Designing a nanobody against an HMA domain-containing protein

The target is an HMA domain-containing protein from a Nitrospinota bacterium.

Target sequence: MAQTTIHIDGMTCGHCANWVSEALKKLDGVTSVSVSVGEKNALVEHDEEKVTEEMMVSAVEQAGYSVKSFE

Starting nanobody, numbered sequentially along the chain: QVQLQESGGGVVGPGGSLRLACAFSGRGVRIVFMAWFRQTPGEERDFVAAILWRLGWTSYGDFVEGRFTITRDNAKNTVNLQMNFLKPEDTADYYCAAHVRDDGGEYYFYWGQGTQVTVSS

A model of the two together, with the target as the first chain:
Amino acid sequence: MAQTTIHIDGMTCGHCANWVSEALKKLDGVTSVSVSVGEKNALVEHDEEKVTEEMMVSAVEQAGYSVKSFE
Amino acid sequence: QVQLQESGGGVVGPGGSLRLACAFSGRGVRIVFMAWFRQTPGEERDFVAAILWRLGWTSYGDFVEGRFTITRDNAKNTVNLQMNFLKPEDTADYYCAAHVRDDGGEYYFYWGQGTQVTVSS
């Protein structure tokens, strides 16, 4: 299991956070997602063999938001 | 330049139905989501419904209780709000909103001018 922090641009309200959270949760291997509008990030717990950074970027961008960086 | 034009408001009796529409126009931007909010004088705007443009996912305020349905028409850049079983408490100005991303990657919120819905006997 791994924890990944994703910095995300464009999340201006709670609905944005909910949609980002749902997009990430749909990835096979994600066990939890915590999204903060104020911190502009998502904390993702996932199986490192199933979930790649590339997959997480794709999910966030399909919801209409931009990944700025990872920690 | 982005513009939002609401239509479909009016006066209806309790238990009645109305269908609101909002047309989006603008170049050099893409819609991330569109939404409806409502406001009574002296109060903050309440969230009614939203639709994520690309994926079609929807969200509703708790007071909606299954009575309203938000839909989109991608070809016309229009969002609709079907409102059924209207109650006097639904009386408000209804505002369309659009969250957009421009070609430079910047995000903006735009608001329409509002359309009045009045539910009275």
């Amino acid at each position: 299991m791994a924890q990944t922090t994703i910095h995300i641009d464009g999340m201006t309200c709670g609905h944005c956070a909910n949609w980002v959270s749902e997009a990430l949760k749909k990835l096979d291997g994600v066990t939890s997602v915590s999204v903060s509008v104020g911190e502009k990030n998502a904390l993702v717990e996932h199986d490192e063999e199933k979930v790649t950074e590339e997959m997480m970027v794709s999910a966030v961008e399909q919801a209409g938001y931009s990944v700025k960086s990872f920690e | 330049q982005v513009q939002l034009q609401e239509s479909g408001g009016g006066v209806v009796g309790p238990g009645g139905s109305l269908r609101l529409a909002c047309a989006f126009s603008g170049r050099g931007v893409r819609i991330v989501f569109m939404a409806w909010f409502r406001q009574t004088p002296g109060e903050e705007r309440d969230f009614v419904a939203a639709i994520l443009w690309r994926l079609g996912w929807t969200s509703y305020g708790d007071f909606v209780e299954g009575r309203f349905t938000i839909t989109r028409d991608n070809a016309k850049n229009t969002v609709n709000l079907q409102m059924n079983f209207l109650k006097p408490e639904d009386t408000a100005d209804y505002y369309c909103a659009a969250h957009v991303r421009d070609d430079g990657g910047e995000y903006y919120f735009y608001w329409g001018q509002g359309t009045q819905v009045t539910v009275s006997s």

All structures and binding outcomes described here come from computation, and none has been measured.

Problem: The first trial takes the starting design as its parent. What does V32L, in the binder's CDR1, do?

Solution: Predicted binding is essentially unchanged, so the parent stays. Leucine rests against the target's Gly64 and Tyr65 as valine does, although binder Tyr107 loses its hydrogen bond to the Gly64 backbone. The extra carbon seems to fit without adding anything useful.

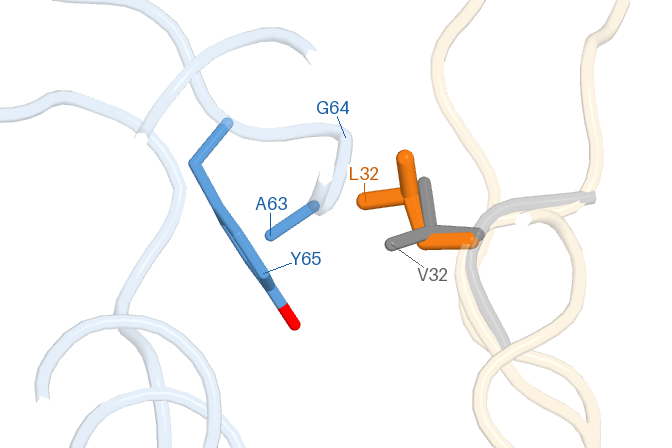
V32L beside target Ala63, Gly64 and Tyr65, with the old side chain gray, the new one orange and target residues blue. These views use one predicted model apiece and draw its polar contacts as dashes; some don't hold up in repeat predictions, and the text doesn't count them.

Problem: What happens when Y107F removes a hydroxyl from CDR3?

Solution: Predicted binding stays about the same, and the parent is kept. The ring still lies against target Asp9, Gly10 and Tyr65, but hydrogen bonds to Ser66 and the Gly64 backbone disappear. Elsewhere, binder Leu55 meets target Ala63, and binder Arg101 forms a salt bridge with target Glu61. The lost bonds may be dispensable, or these gains may offset them.

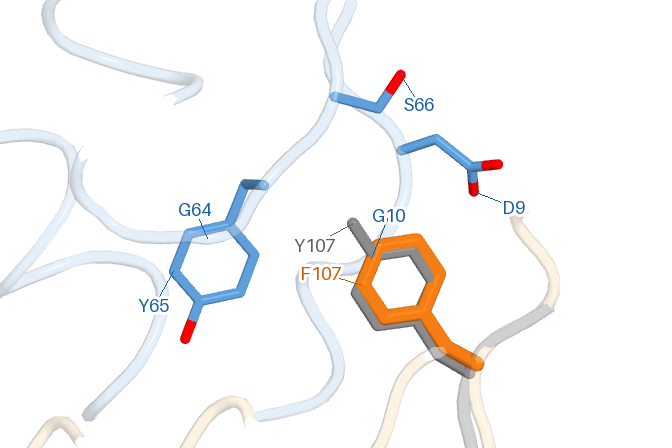
Y107F with target Asp9, Gly10, Gly64, Tyr65 and Ser66.

Problem: How does the design fare with a positive charge there, through Y107R?

Solution: The modelled interaction gets much weaker, and Tyr107 stays. Arginine might seem a natural partner for target Asp9, but the variant cannot be placed reliably on the target. Since phenylalanine is tolerated, the likely loss is the broad aromatic face covering Gly10 and Tyr65.

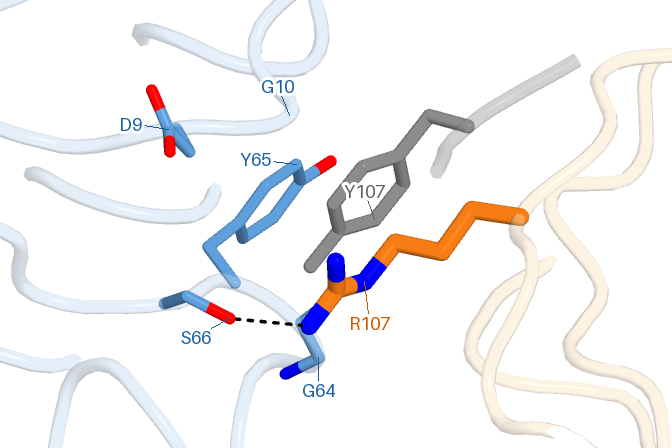
Y107R near target Asp9, Gly10 and Tyr65.

Problem: What follows from W57I, which puts a smaller hydrophobic residue in CDR2?

Solution: Predicted binding is reduced, so the substitution is dropped. The binder's tryptophan spans Trp19, Glu22, Ala23 and Lys26 along a target helix. With isoleucine, no dependable binding arrangement emerges. A compact, branched side chain probably cannot cover a surface that extends over successive helical turns.

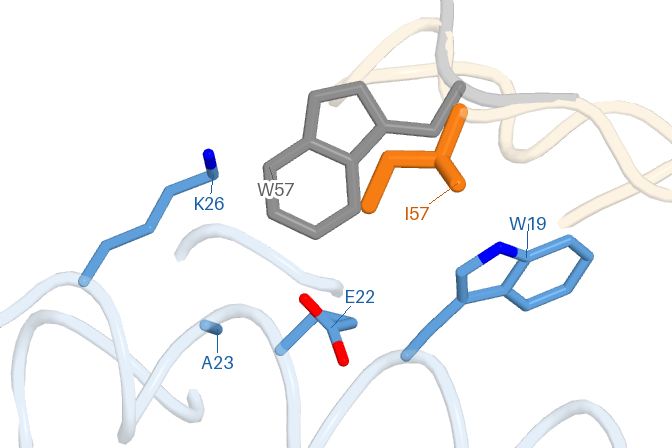
W57I, laid onto the parent's pose, with target Trp19, Glu22, Ala23 and Lys26.

Problem: What is the effect of S59Q, a longer polar side chain in CDR2?

Solution: Predicted binding is improved, and this variant becomes the parent. Serine only grazes His15 and Trp19 on the same target helix. Glutamine packs against both and hydrogen-bonds to the side chain and backbone of His15. Its length appears to close a gap, bringing an amide within reach of polar partners.

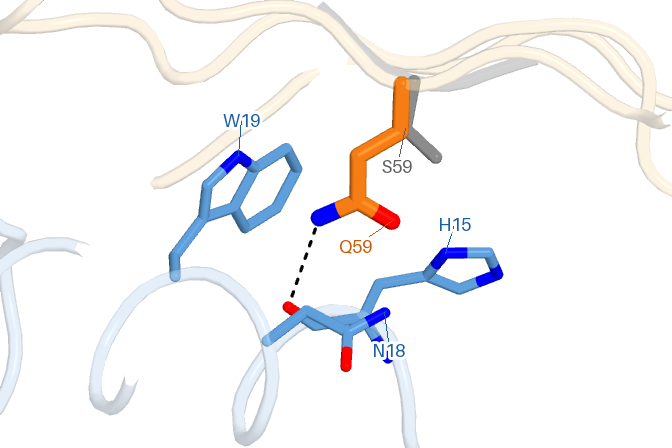
S59Q with target His15, Asn18 and Trp19.

Problem: With Gln59 in place, how does R30N in CDR1 compare?

Solution: There is little change in predicted binding, and Arg30 is retained. The arginine merely brushes target Gly64, while the shorter, neutral asparagine makes no consistent contact. This position seems to contribute little in this parent.

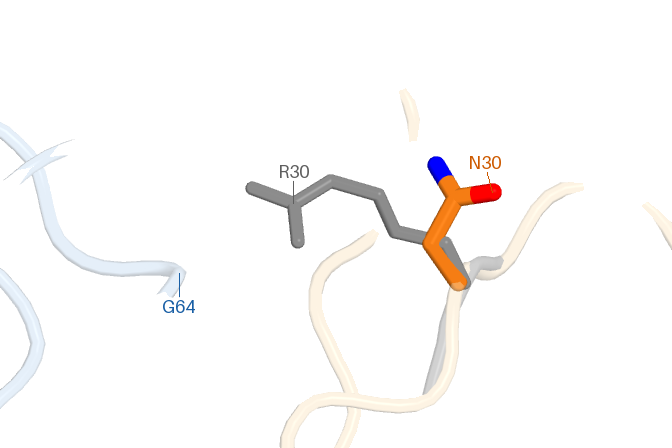
R30N near target Gly64.

Problem: What comes of V32F, which brings an aromatic ring into CDR1?

Solution: Predicted binding is sharply reduced, so Val32 remains. Valine sits against the target loop at Gly64 and Tyr65, whereas the phenylalanine variant has no trustworthy placement. Given that leucine fits, the space probably accepts a modest aliphatic group but not a rigid ring.

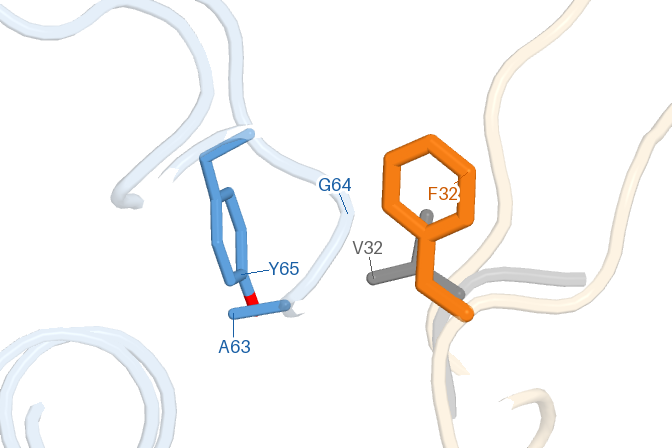
V32F beside target Ala63, Gly64 and Tyr65.

Problem: How does H99T, exchanging one polar CDR3 residue for another, affect the design?

Solution: The modelled interaction becomes far weaker, and the parent stands. Threonine keeps histidine's hydrogen bond to target Thr12. Binder Phe33 even gains contact with target Cys16, and binder Gln59 bonds to target Asn18. These contacts do not explain the drop, though the histidine ring may fill space that threonine leaves empty.

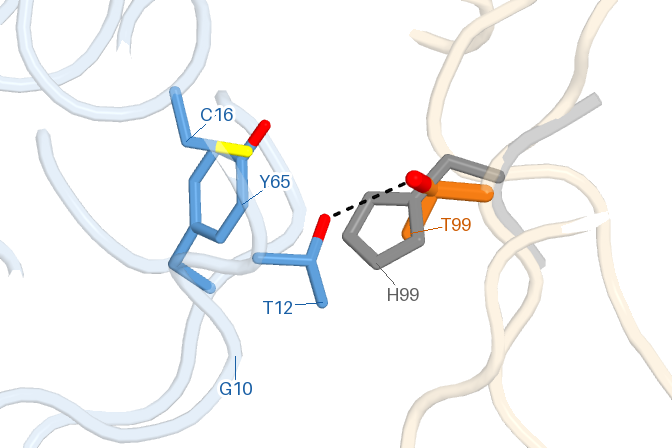
H99T with target Gly10, Thr12, Cys16 and Tyr65.

Problem: What happens when L52A trims a CDR2 side chain to a methyl group?

Solution: Predicted binding is greatly reduced, and Leu52 is kept. Leucine bridges target Trp19 and Ala63, which lie on separate helices, but alanine reaches only Trp19. Binder His99 also loses its bond to target Thr12, while binder Arg101 gains one to target Ser66. The likely cost is a hollow in the hydrophobic packing between the helices.

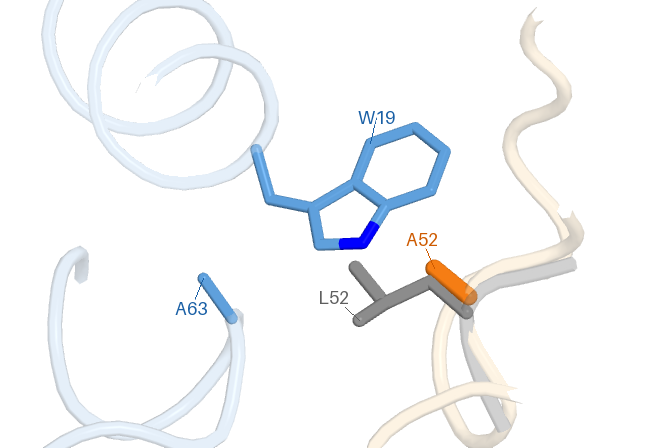
L52A with target Trp19 and Ala63.

Problem: What does removing a CDR3 charge with R101Q do?

Solution: Predicted binding is effectively unchanged, so the parent carries on. Arginine and glutamine both make only glancing contact with Ser66 on a target strand, and binder Arg30 settles against target Gly64 in the variant. The charge at position 101 appears unnecessary here.

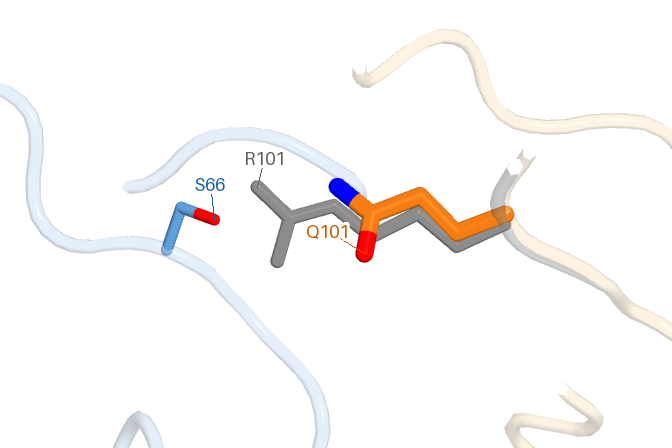
R101Q near target Ser66.

Problem: How does the larger side chain of L55F fare in CDR2?

Solution: The modelled interaction gets weaker, and Leu55 stays. Both residues lie against target Gln62, but other contacts shift. Binder Arg54 leaves Gln62, binder Trp57 leaves target Glu22, and binder Gln59 trades a bond to target His15 for one to Asn18. Binder His99 gains packing and a hydrogen bond with target Tyr65. The ring may be nudging CDR2 out of its preferred seat.

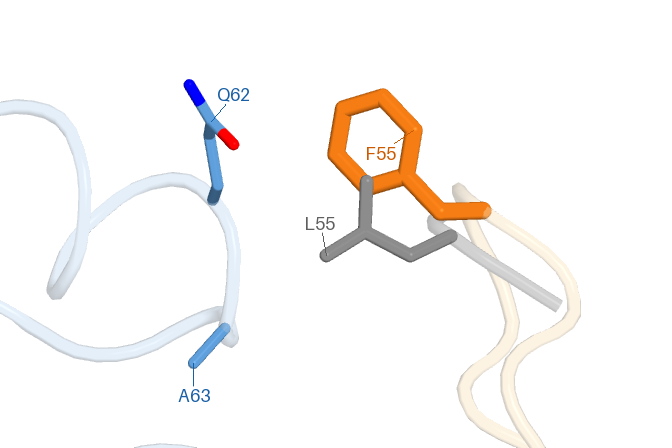
L55F beside target Gln62 and Ala63.

Problem: What is the result of H99Y in CDR3?

Solution: The modelled interaction gets stronger, making this the new parent, with both Gln59 and Tyr99. Tyrosine preserves the hydrogen bond to target Thr12, adds one to the Gly10 backbone, and packs against Thr12 and Cys16. It seems to suit this junction of loop and helix by filling space and offering a polar tip.

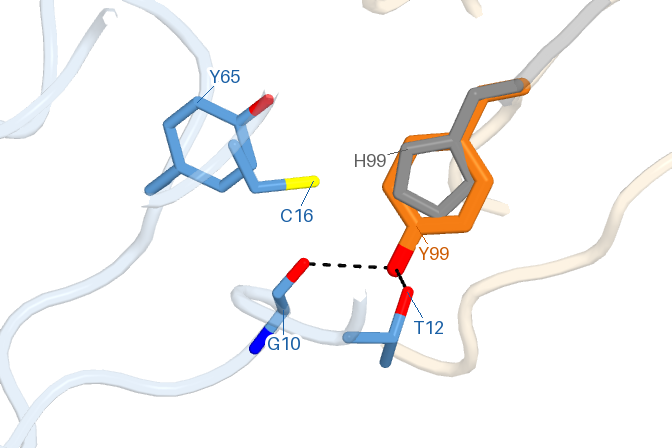
H99Y with target Gly10, Thr12, Cys16 and Tyr65.

Problem: What happens when F33L makes a CDR1 residue aliphatic?

Solution: Predicted binding is heavily reduced, so the substitution is discarded. Phenylalanine touches both Cys13 and Trp19 of the target, while leucine keeps only Trp19. The flat ring probably has the reach and shape needed to cover both.

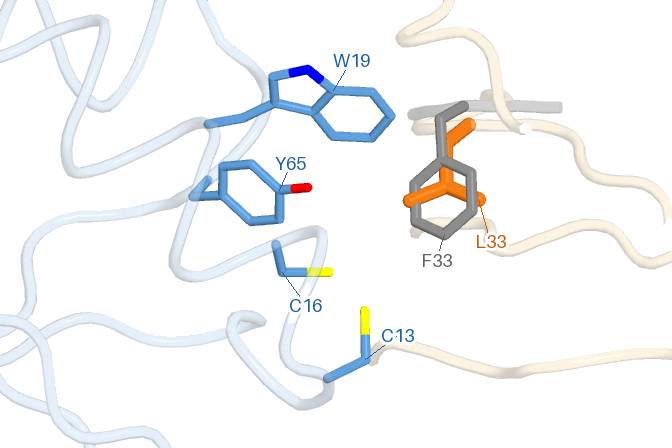
F33L with target Cys13, Cys16, Trp19 and Tyr65.

Problem: What does Y99F, which removes the hydroxyl of the new CDR3 tyrosine, do?

Solution: The modelled interaction gets much weaker, and Tyr99 is retained. Phenylalanine packs against target Cys16 and Tyr65 but cannot form the bonds to Thr12 and the Gly10 backbone. Taken with the threonine variant, this suggests that the site needs a ring and hydrogen bonding together.

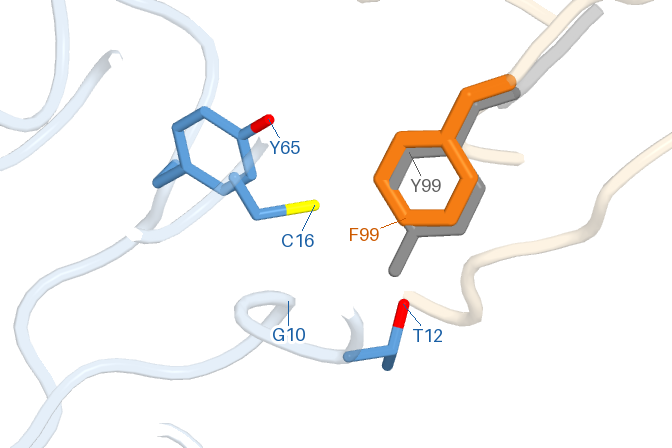
Y99F with target Gly10, Thr12, Cys16 and Tyr65.

Problem: How does L52M, a swap of similar size in CDR2, turn out?

Solution: Predicted binding is reduced, leaving the parent in place. Methionine still touches target Trp19 and Ala63, but binder Leu55 loses contact with Ala63 and binder Tyr99 with target Cys16. Leucine's branched shape may seat the surrounding residues better than a flexible, unbranched chain does.

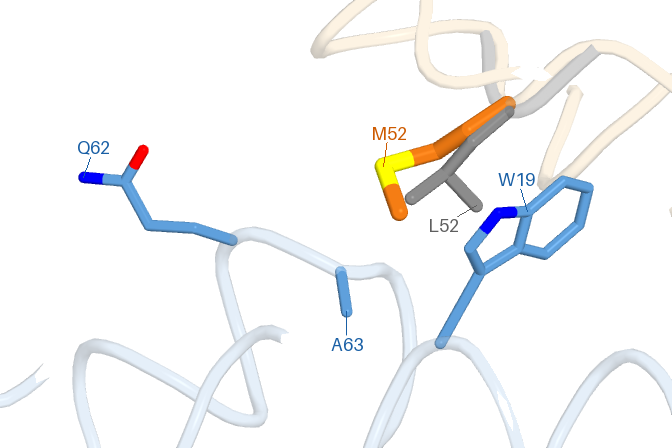
L52M with target Trp19, Gln62 and Ala63.

Problem: What follows from shortening a CDR3 side chain with R101T?

Solution: Predicted binding is about the same, and Arg101 stays. Its faint contact with target Ser66 vanishes, as does the bond from binder Tyr107 to the target's Gly64 backbone. As with glutamine, little seems to depend on the side chain at 101.

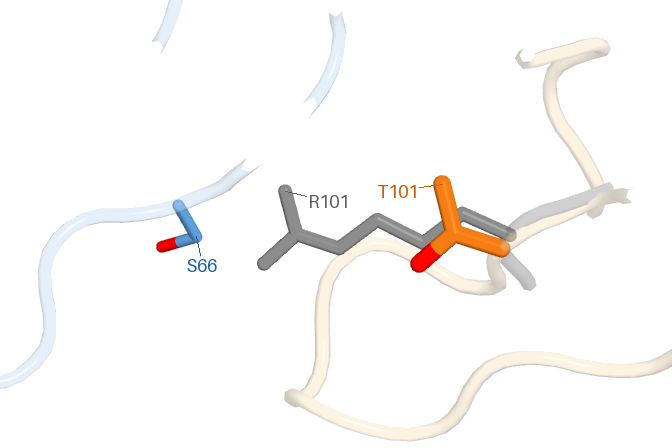
R101T near target Ser66.

Problem: How does L55Y, placing a ring with a polar tip in CDR2, compare with the parent?

Solution: Predicted binding is greatly reduced, so leucine is kept. Tyrosine maintains the packing against target Gln62 and Ala63 and adds a hydrogen bond to Gln62. However, binder Tyr99 loses contact with target Cys16, and binder Tyr107 with target Asp9. As with phenylalanine, a ring here may shift the binder enough to disturb distant contacts.

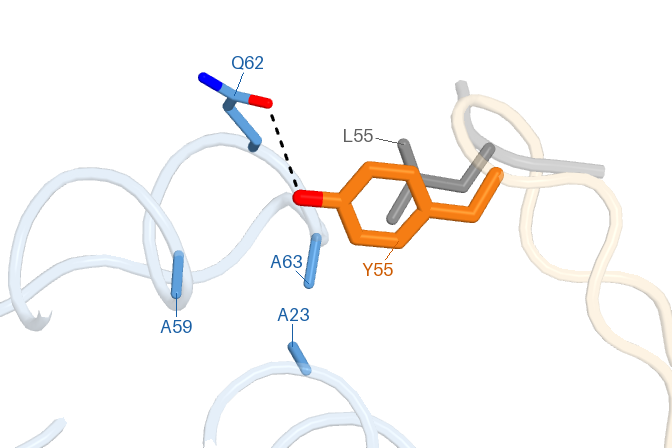
L55Y with target Ala23, Ala59, Gln62 and Ala63.

Problem: What does enlarging a CDR1 ring with F33W do?

Solution: The modelled interaction gets weaker, and Phe33 remains. Like leucine, tryptophan holds on to target Trp19 but loses Cys13. Because smaller and larger replacements both lose that contact, shape probably matters more here than bulk.

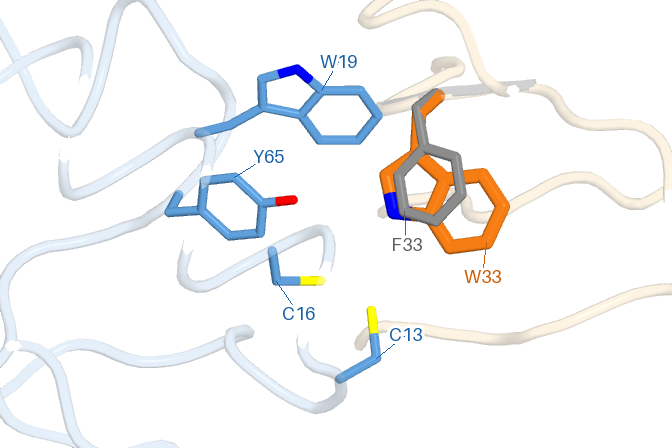
F33W with target Cys13, Cys16, Trp19 and Tyr65.

Problem: What does enlarging a CDR3 ring with Y107W do?

Solution: Predicted binding is improved, and the substitution is carried forward. In this parent, tyrosine packs against target Asp9 and Gly10 and bonds to the Gly64 backbone. Tryptophan gives up that bond but keeps the packing, extends it to Tyr65 and hydrogen-bonds to Asp9. The indole plausibly suits this patch by pairing a wider aromatic face with an NH donor.

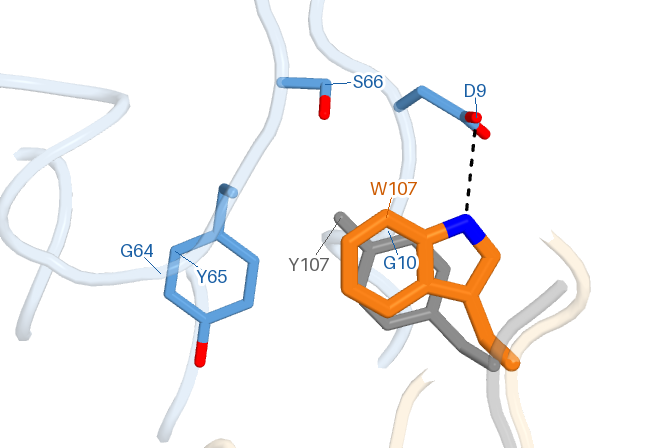
Y107W with target Asp9, Gly10, Gly64, Tyr65 and Ser66.

The best design overall combines S59Q, H99Y and Y107W. Its predicted binding is greatly improved over the starting design, and its interface is modelled with confidence.

Final sequence: QVQLQESGGGVVGPGGSLRLACAFSGRGVRIVFMAWFRQTPGEERDFVAAILWRLGWTQYGDFVEGRFTITRDNAKNTVNLQMNFLKPEDTADYYCAAYVRDDGGEWYFYWGQGTQVTVSS

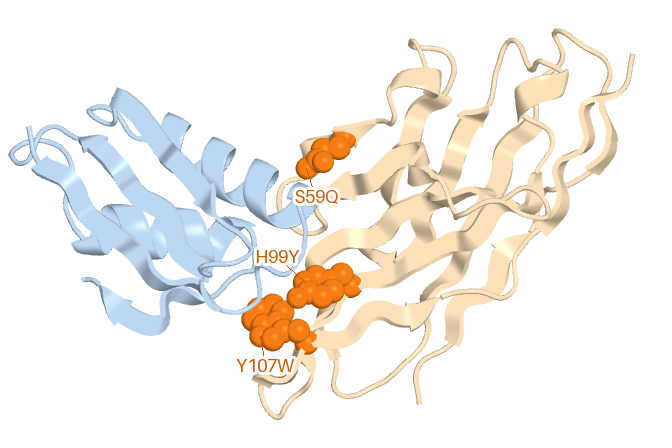
The whole final complex, with the target pale blue, the binder pale orange and the side chains that differ from the start as orange spheres.

Against this target, the predictions favor closely fitted hydrophobic side chains around its Trp19. On the binder, that means phenylalanine at 33 to reach target Cys13, leucine at 52 to bridge to Ala63, and tryptophan at 57 to lie along the helix. Binder Ala50 also meets Trp19, and framework Phe47 meets target His15, though neither is varied. Modest aliphatic residues are favored at binder position 32, against target Gly64 and Tyr65, and at 55, against Gln62 and Ala63.

The modelled gains come from side chains that pack and hydrogen-bond at once: Gln59 at the target's His15, Tyr99 at its Gly10 and Thr12, and Trp107 at its Asp9. Binder positions 30 and 101 tolerate the neutral replacements tried in earlier parents, although in the final model Arg30 bonds to the target's Gly64 backbone and Arg101 forms a salt bridge with Asp9.

The predictions argue against rings at 32 and 55, resizing Phe33, shrinking or unbranching Leu52, shrinking Trp57, giving up either the ring or the hydrogen bonding at 99, and arginine at 107. They favor a new hydrogen bond when the surrounding fit survives it.